# Mutating a minibinder against a ribonuclease P protein

The site on the Chthonomonas ribonuclease P protein component poses a mixed chemical problem. Aromatic and aliphatic side chains lie across a β-sheet and an adjoining helix, bordered by arginines and lysines. A binder must cover the nonpolar surface while accommodating the charges and hydrogen-bonding groups around it.

Target sequence: MLPRPLRLRARKDFQAVYREGRSLVNRDVVLYLRKRNGDDASNPSHPRIGFVVSKKVGKAVIRNRLRRRLREAVRLQVKRLKQEPYDLVFVARSSLLKRAWPDVLTAVSAVLQQAGILDEAGGENSSSGGEGAGG

Starting 68-residue minibinder: NLIEEFQQGDIIVKIFPADEGGKTVKFELYYLKTGYTKTAEAPASKMDDVAFEAHLDFIDELFEAEEQ

The predicted pose of the binder on its target:
């Protein structure tokens, strides 16, 4: 589970990421991201992370299971993230439901690499279920 | 009549009033790489949530079109 300070919770913050940030997409995952600016008095210098599963995926039980898998895959990457004030929203696309665990890990790692928000020093970590290629 | 316009990734989202009473809005989504376009409507009171959902739906349609 993500530590409590790293969780993106407020609806307004999710909307800000969508409206003011950018997005990166692969077959299984959408990543929305926004760098917070210094005008926010409560602006910590670490990432904050939220998770969404499309209603198209299925019923709540299925969506909650997929959300947990997505969250765990991202949790395994947390120490590789640059310590910069990014708000990140991961969206599980319906195709992610059908992926074996190593492919879930690969999908998350790929979108983070594409975003350019991983530290290179941590990129050679192969502790995930899929072998990390490094950044 | 444009209420809002923004770009998210390679997608431009435009939001317009859909009626004179301002109770509904129309979204136009445009994919810069191919010109693929979609429209949707929603109650104005749900504009923000529906804009996000419409963007996600549009992404799914773009991937489906590319897989064809």

All structures and outcomes here are computed rather than measured, with effects on binding inferred from scoring the modelled interfaces.

The starting binder engages the site with its first strand and its helix. From the strand, Glu4, Phe6 and Gln8 meet the target between Tyr18 and Ser23. The helix, with contacts from Asp48 to Phe63, runs from the target's Arg11 across Tyr18 and Tyr32 toward Arg93. A script chooses the mutations, and each candidate is built on and compared with the incumbent, the best design so far.

## 1. Binder positions 8 and 57

Mutating Gln8 to Glu and Asp57 to Met is predicted to impair binding. No reliable complex emerges, so the new contacts are unknown. In the incumbent, Gln8 hydrogen-bonds to the target backbone at Tyr18, Gly21 and Ser23, and to the Ser23 side chain, while Asp57 pairs with target Lys56. Glutamate lacks the amide's hydrogen-bond donor and methionine cannot form a salt bridge, so either could be responsible.

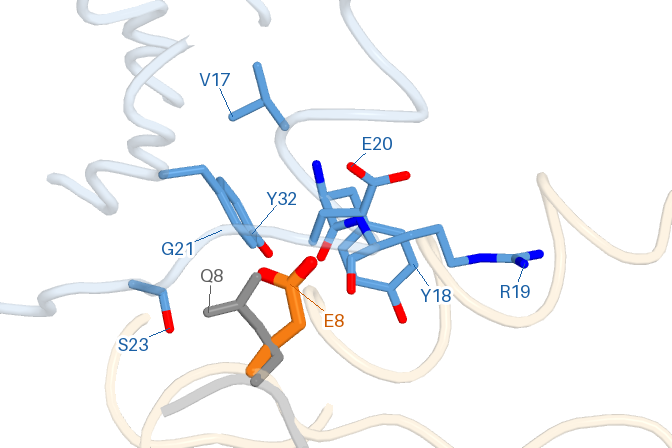
Gln8 to Glu, overlaid on the incumbent's pose near target Tyr18, Gly21 and Ser23, with the old side chain gray, the new one orange and target residues blue. Dashes in these pictures mark polar contacts in a single prediction; the text follows the consensus of the predictions, so the two can differ.

## 2. Binder positions 8, 52 and 63

The candidate with Gln8 to Leu, Phe52 to Tyr and Phe63 to Leu is inferior by the score. Its placement on the target is uncertain. Leucine cannot make the side-chain hydrogen bonds of Gln8. Tyrosine adds a hydroxyl where Phe52 rests on target Tyr18, Tyr32 and Val52, and Leu63 replaces a ring lying against target Val25, Asn26, Arg27 and Arg93. The effects cannot be separated.

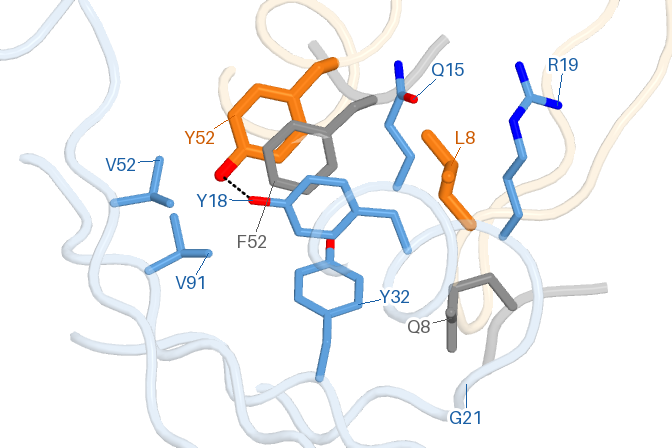
Gln8 to Leu and Phe52 to Tyr, with target Tyr18, Gly21, Tyr32 and Val52.

## 3. Binder positions 48 and 67

Asp48 to Ile with Glu67 to Asp is computed to be strongly favorable, and this candidate becomes the incumbent. At the start of the helix, Ile48 gives up a salt bridge to target Arg19 and packs against both Gln15 and Arg19, whose methylene groups can suit a nonpolar neighbor. At the far end, Asp67 forms a salt bridge with target Arg27, which Glu67 only grazed. Binder Asp49 also gains a hydrogen bond to target Gln15. Both mutations may contribute.

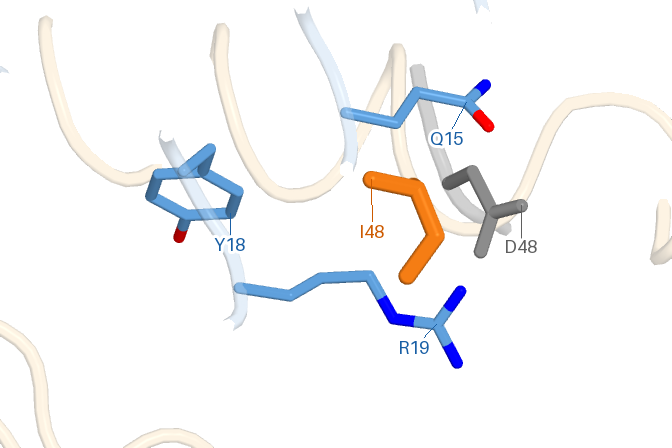
Asp48 to Ile beside target Gln15, Tyr18 and Arg19.

## 4. Binder positions 8, 48 and 51

Together, Gln8 to Ser, Ile48 to Tyr and Ala51 to Leu are predicted to impair binding severely. The model finds no dependable binding mode. Serine may be too short to reach the partners of Gln8. The other mutations add bulk beside the target's helix, where Ile48 packs and the Ala51 backbone hydrogen-bonds to target Tyr18, so crowding is also plausible.

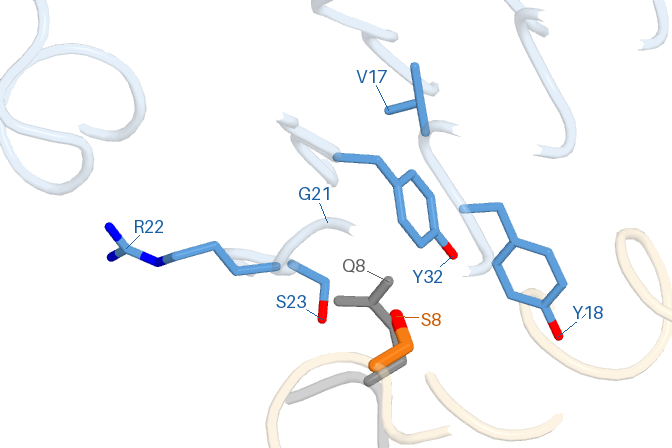
Gln8 to Ser among target Tyr18, Gly21, Arg22, Ser23 and Tyr32.

## 5. Binder positions 8, 49 and 63

Gln8 to Glu, Asp49 to Tyr and Phe63 to Val give a candidate far inferior by the score. Its contacts cannot be assigned with confidence. Besides removing the donor at position 8, the mutations eliminate the carboxylate that engages target Arg11 and Gln15 and shrink the side chain covering target Val25. Any of these losses could matter.

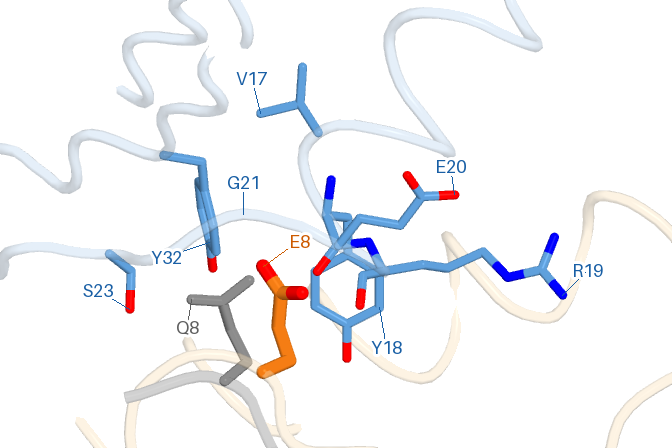
Gln8 to Glu, superposed on the incumbent's pose, with target Tyr18, Gly21, Ser23 and Tyr32.

## 6. Binder positions 7 and 8

Gln7 to Arg with Gln8 to His leaves predicted binding essentially unchanged, and the incumbent stays. His8 keeps hydrogen bonds to the target's Tyr18 backbone and Ser23, and still packs against Tyr18, Arg22, Ser23 and Tyr32, although the backbone bonds to Gly21 and Ser23 disappear. Like an amide, imidazole can both donate and accept, which may explain the tolerance. Arg7 only brushes target Gly21. Binder Ala51 and Leu56 gain packing on target Tyr18 and Val30, respectively.

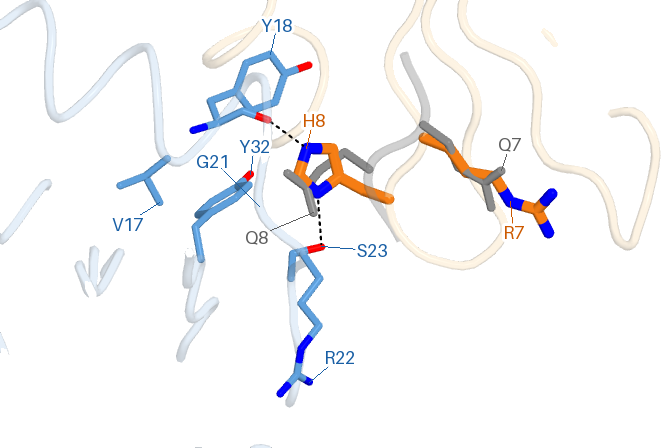
Gln7 to Arg and Gln8 to His near target Tyr18, Gly21, Arg22 and Ser23.

## 7. Binder positions 7 and 52

Changing Gln7 to His and Phe52 to Leu is computed to be highly unfavorable. Leu52 still meets the target's Tyr18 and Tyr32 but no longer reaches its Val52, and new packing of binder Leu56 on target Val30 does not compensate. Because His7 makes only marginal contact with target Gly21, the likelier cause is that leucine underfills the space left by the phenyl ring.

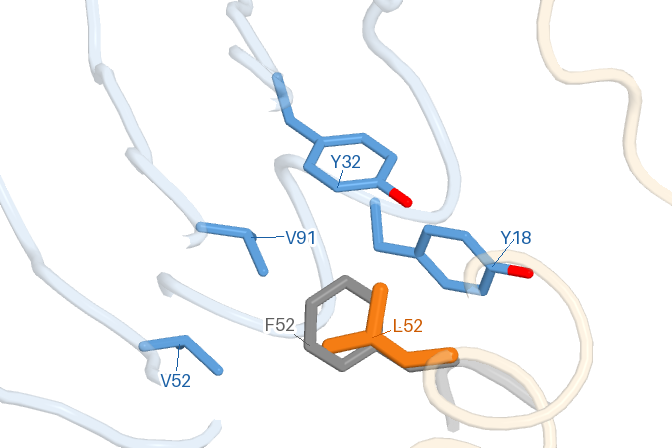
Phe52 to Leu against target Tyr18, Tyr32, Val52 and Val91.

## 8. Binder positions 6 and 45

A large loss of binding is predicted for Phe6 to Asp with Ser45 to Val. No credible pose is obtained. Phe6 covers target Tyr18 and Arg19, and a short carboxylate is probably a poor replacement for that nonpolar surface, even beside an arginine. Valine could also disturb the binder loop where the Ser45 backbone hydrogen-bonds to target Arg11.

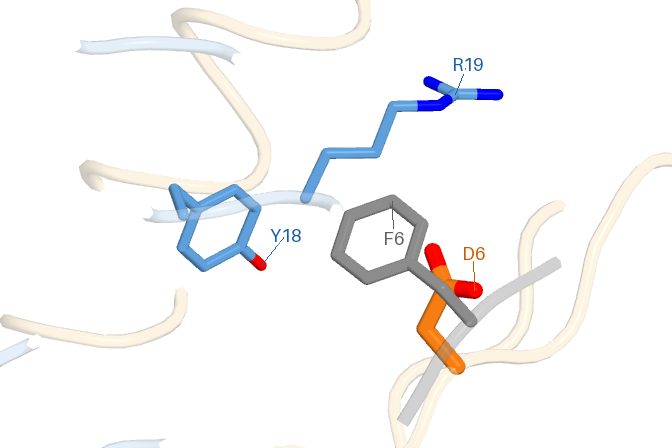
Phe6 to Asp next to target Tyr18 and Arg19.

## 9. Binder positions 6, 8 and 27

The combination of Phe6 to Met, Gln8 to His and Phe27 to Ile is superior by the score and replaces the incumbent. Met6 preserves packing on target Tyr18 and Arg19, suggesting that a flexible nonpolar chain can stand in for the ring. His8 makes the same contacts as in candidate 6, and binder Ala51 again packs on target Tyr18. Position 27, in the binder's third strand, has no persistent target contact before or after. The contacts do not identify the source of the gain.

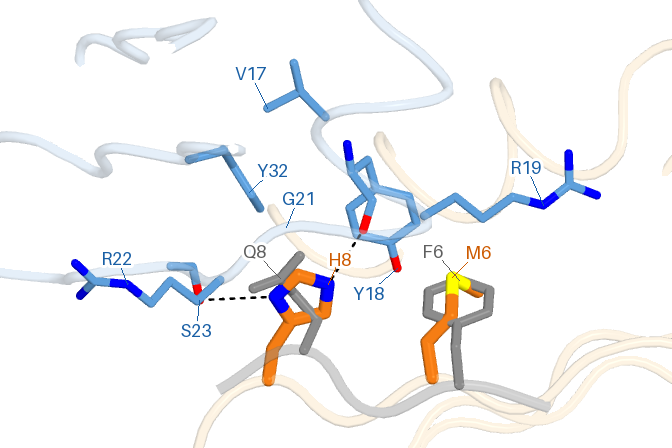
Phe6 to Met and Gln8 to His, with target Tyr18, Arg19, Ser23 and Tyr32.

## 10. Binder positions 45 and 48

Ser45 to Trp with Ile48 to Gln is computed to be unfavorable. Trp45, like the serine in this incumbent, scarcely contacts target Arg11, and Gln48 packs on target Gln15 and Arg19 as isoleucine does. Unchanged partners leave the result unexplained, although a preference for nonpolar character at position 48 would agree with candidate 3.

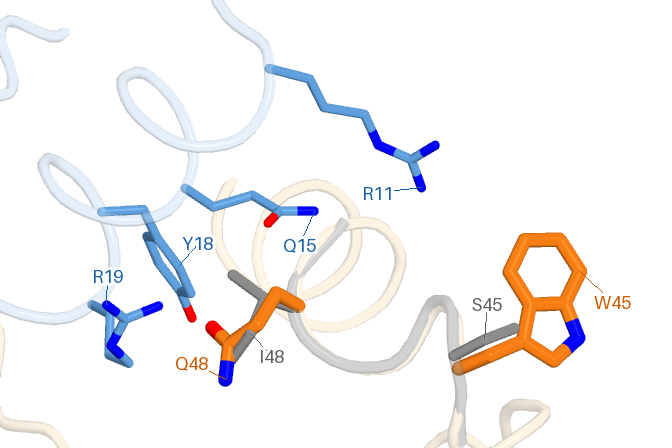
Ser45 to Trp and Ile48 to Gln near target Arg11, Gln15 and Arg19.

## 11. Binder positions 52 and 56

With Phe52 to Tyr and Leu56 to Phe, the candidate is inferior by the score. Tyr52 loses contact with target Val52, while Phe56 leaves target Tyr32 and lies against Val52, Ser54 and Val91. Binder Glu53 gains packing and a salt bridge with target Lys55, and binder Asp57 a hydrogen bond to target Ser54. However, the salt bridges from binder Asp60 to target Lys56 and from binder Asp67 to target Arg27 are lost. The larger side chains may be shifting the helix.

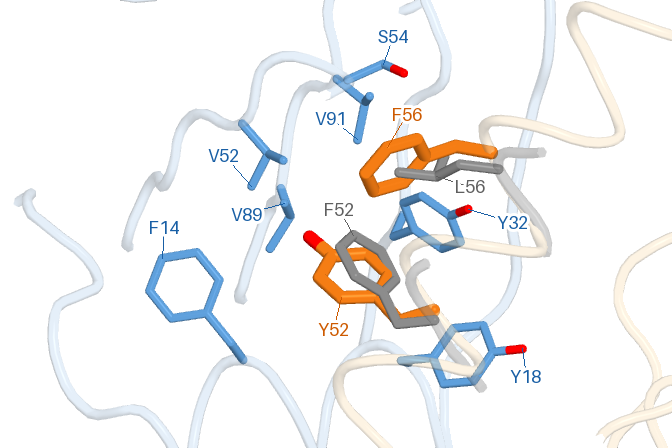
Phe52 to Tyr and Leu56 to Phe over target Tyr18, Tyr32, Val52, Ser54 and Val91.

## 12. Binder positions 7 and 39

Gln7 to Arg and Thr39 to Ile are predicted to improve binding, and both are carried forward. The contacts offer little explanation. Arg7 again just skims target Gly21, and position 39, in the fourth strand, has no consistent target contact as either residue. An indirect effect on the binder's sheet is possible.

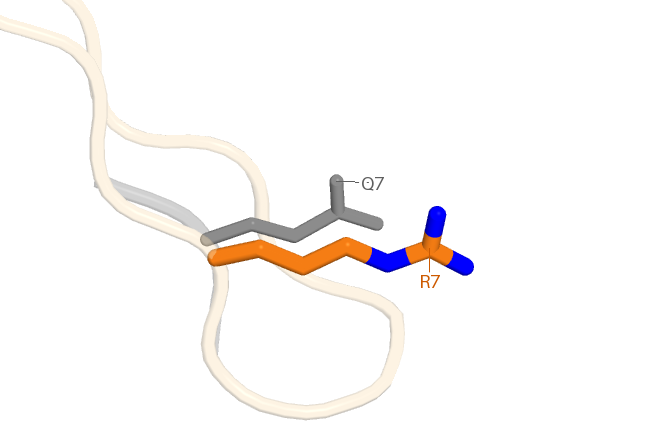
Gln7 to Arg, with no target residue near enough to be drawn.

## 13. Binder positions 8 and 55

His8 to Lys with His55 to Met is computed to be very unfavorable. The complex is not confidently modelled. Both histidines pack against target Tyr18 and Tyr32 in the incumbent, and His55 hydrogen-bonds to Tyr32. Methionine is poorly suited to that bond, while lysine brings a flexible cation close to the target's arginines. Either change could explain the result.

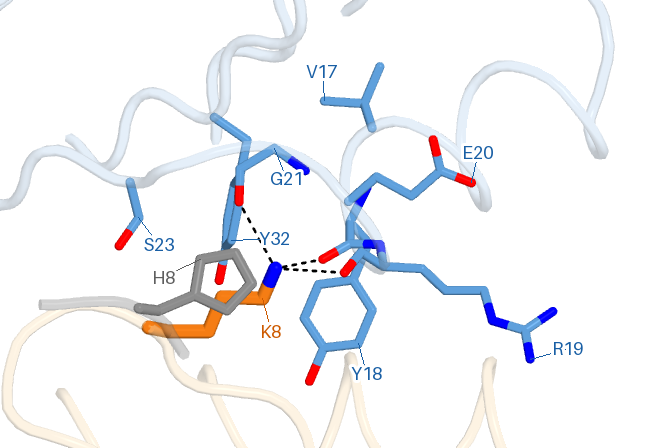
His8 to Lys near target Tyr18, Arg19, Ser23 and Tyr32.

## 14. Binder positions 13 and 55

Val13 to Thr with His55 to Asp yields a candidate superior by the score, which becomes the incumbent. Asp55 no longer packs on target Tyr32 but retains the hydrogen bond to it and the packing on Tyr18. A carboxylate is a good acceptor for a tyrosine hydroxyl and complements a basic target, which may account for the gain. Thr13, in the second strand, touches target Tyr18 as lightly as valine does. Binder Ile48 gains packing on Tyr18, while His8 loses its bond to target Ser23.

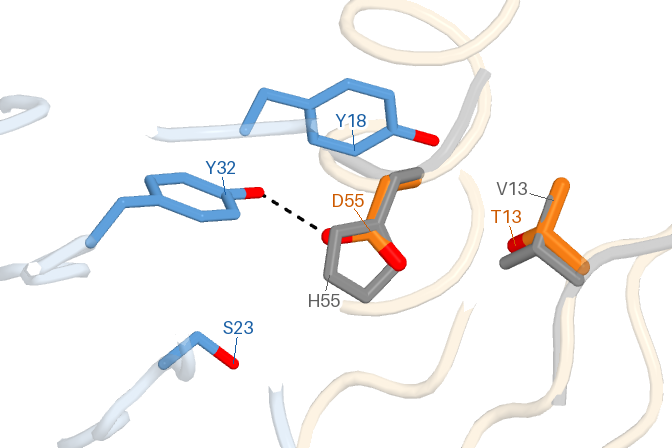
Val13 to Thr and His55 to Asp, with target Tyr18, Ser23 and Tyr32.

## 15. Binder positions 30 and 37

Tyr30 to Thr and Thr37 to Val are computed to be roughly neutral and are not retained. These positions, in the binder's third and fourth strands, make no sustained target contact with either set of side chains, consistent with the lack of effect.

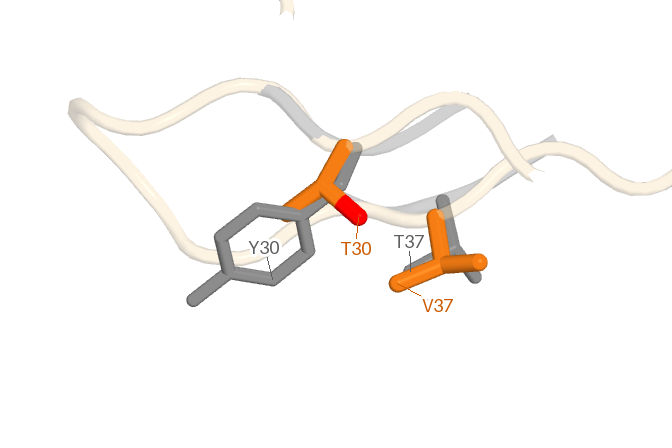
Tyr30 to Thr and Thr37 to Val, with no target residue within drawing range.

## 16. Binder positions 3 and 14

The candidate carrying Ile3 to Leu and Lys14 to Arg is about level with the incumbent by the score and does not displace it. Both mutations conserve side-chain character, in the first and second strands, and neither position steadily engages the target before or after.

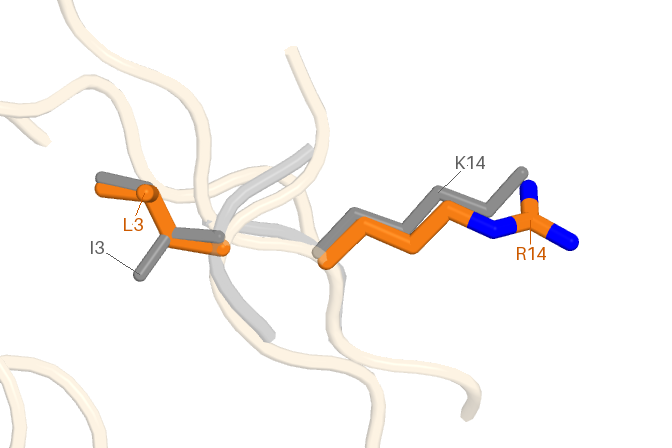
Ile3 to Leu and Lys14 to Arg, shown without target residues because none is close enough.

## 17. Binder positions 8 and 52

His8 to Gln with Phe52 to Pro is predicted to impair binding greatly. No trustworthy pose results. Glutamine served at position 8 in earlier incumbents, so proline is the stronger suspect. It removes the ring that now packs on target Tyr18, Tyr32, Val52 and Val91, and its lack of a backbone NH can distort the binder's helix.

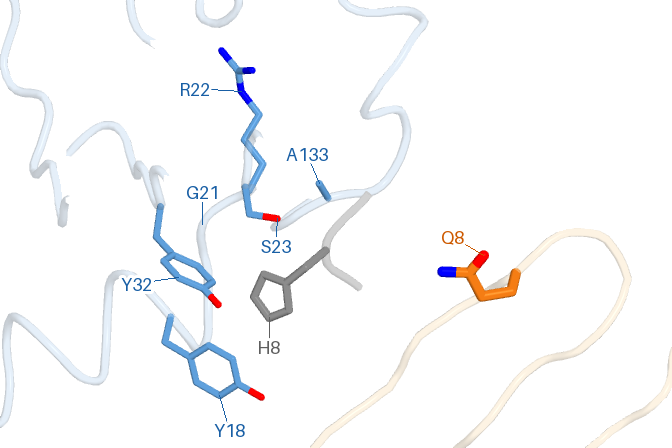
His8 to Gln, laid over the incumbent's pose, with target Tyr18, Arg22, Ser23 and Tyr32.

## 18. Binder positions 8 and 55

Mutating His8 to Ala and Asp55 to Ile gives a candidate markedly inferior by the score. Its binding mode is unresolved. Neither new side chain can hydrogen-bond, whereas His8 bonds to the target's Tyr18 backbone and Asp55 to its Tyr32. As in candidate 13, both positions change together, so neither can be blamed alone.

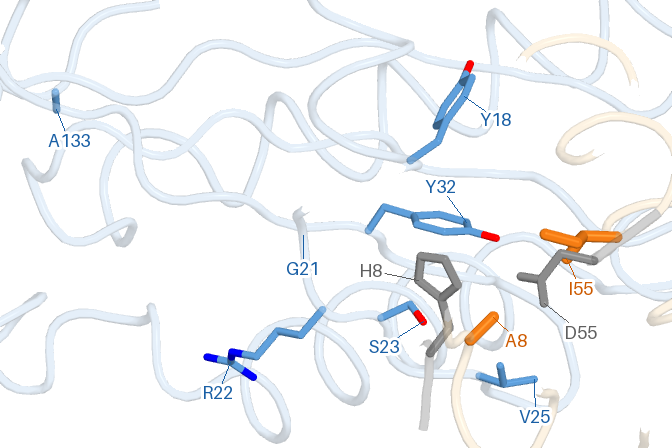
His8 to Ala and Asp55 to Ile among target Tyr18, Ser23, Val25 and Tyr32.

## The final design and what the site favors

Candidate 14 is the best design overall, far superior to the start by the score and with a confidently predicted interface. It carries Phe6 to Met, Gln7 to Arg, Gln8 to His, Val13 to Thr, Phe27 to Ile, Thr39 to Ile, Asp48 to Ile, His55 to Asp and Glu67 to Asp.

Final sequence: NLIEEMRHGDIITKIFPADEGGKTVKIELYYLKTGYTKIAEAPASKMIDVAFEADLDFIDELFEAEDQ

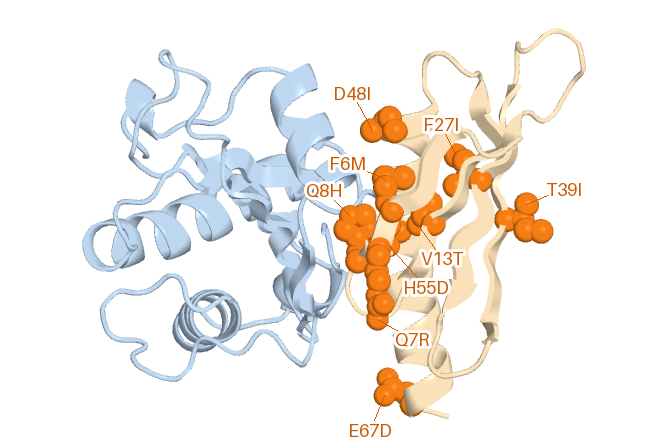
The whole final complex, with the target pale blue, the binder pale orange and side chains that differ from the start as orange spheres.

The predictions favor a nonpolar center built around the target's Tyr18, Tyr32 and nearby valines. Binder Phe52 and Leu56 cover the sheet, with Ile59 and Phe63 extending the packing toward target Val25. Met or Phe at position 6 and Ile at position 48 suit the surface of target Tyr18 and Arg19.

Within this center, the favored designs keep polar side chains at binder positions 8 and 55. His or Gln at 8 bonds to the target's Tyr18 backbone, and Asp or His at 55 bonds to its Tyr32. Around the rim, binder Glu4, Asp49, Asp60 and Asp67 pair with target Arg19, Arg11, Lys56 and Arg93 (both by Asp60), and Arg27, respectively.

Since every candidate combines mutations, individual preferences remain inferences. The predictions argue against replacing Phe52, enlarging it together with Leu56, placing an acid at position 6, or departing from the favored polar residues at 8 and 55. They favor acids where these can reach the basic rim, with nonpolar side chains wherever the target offers carbon to pack against.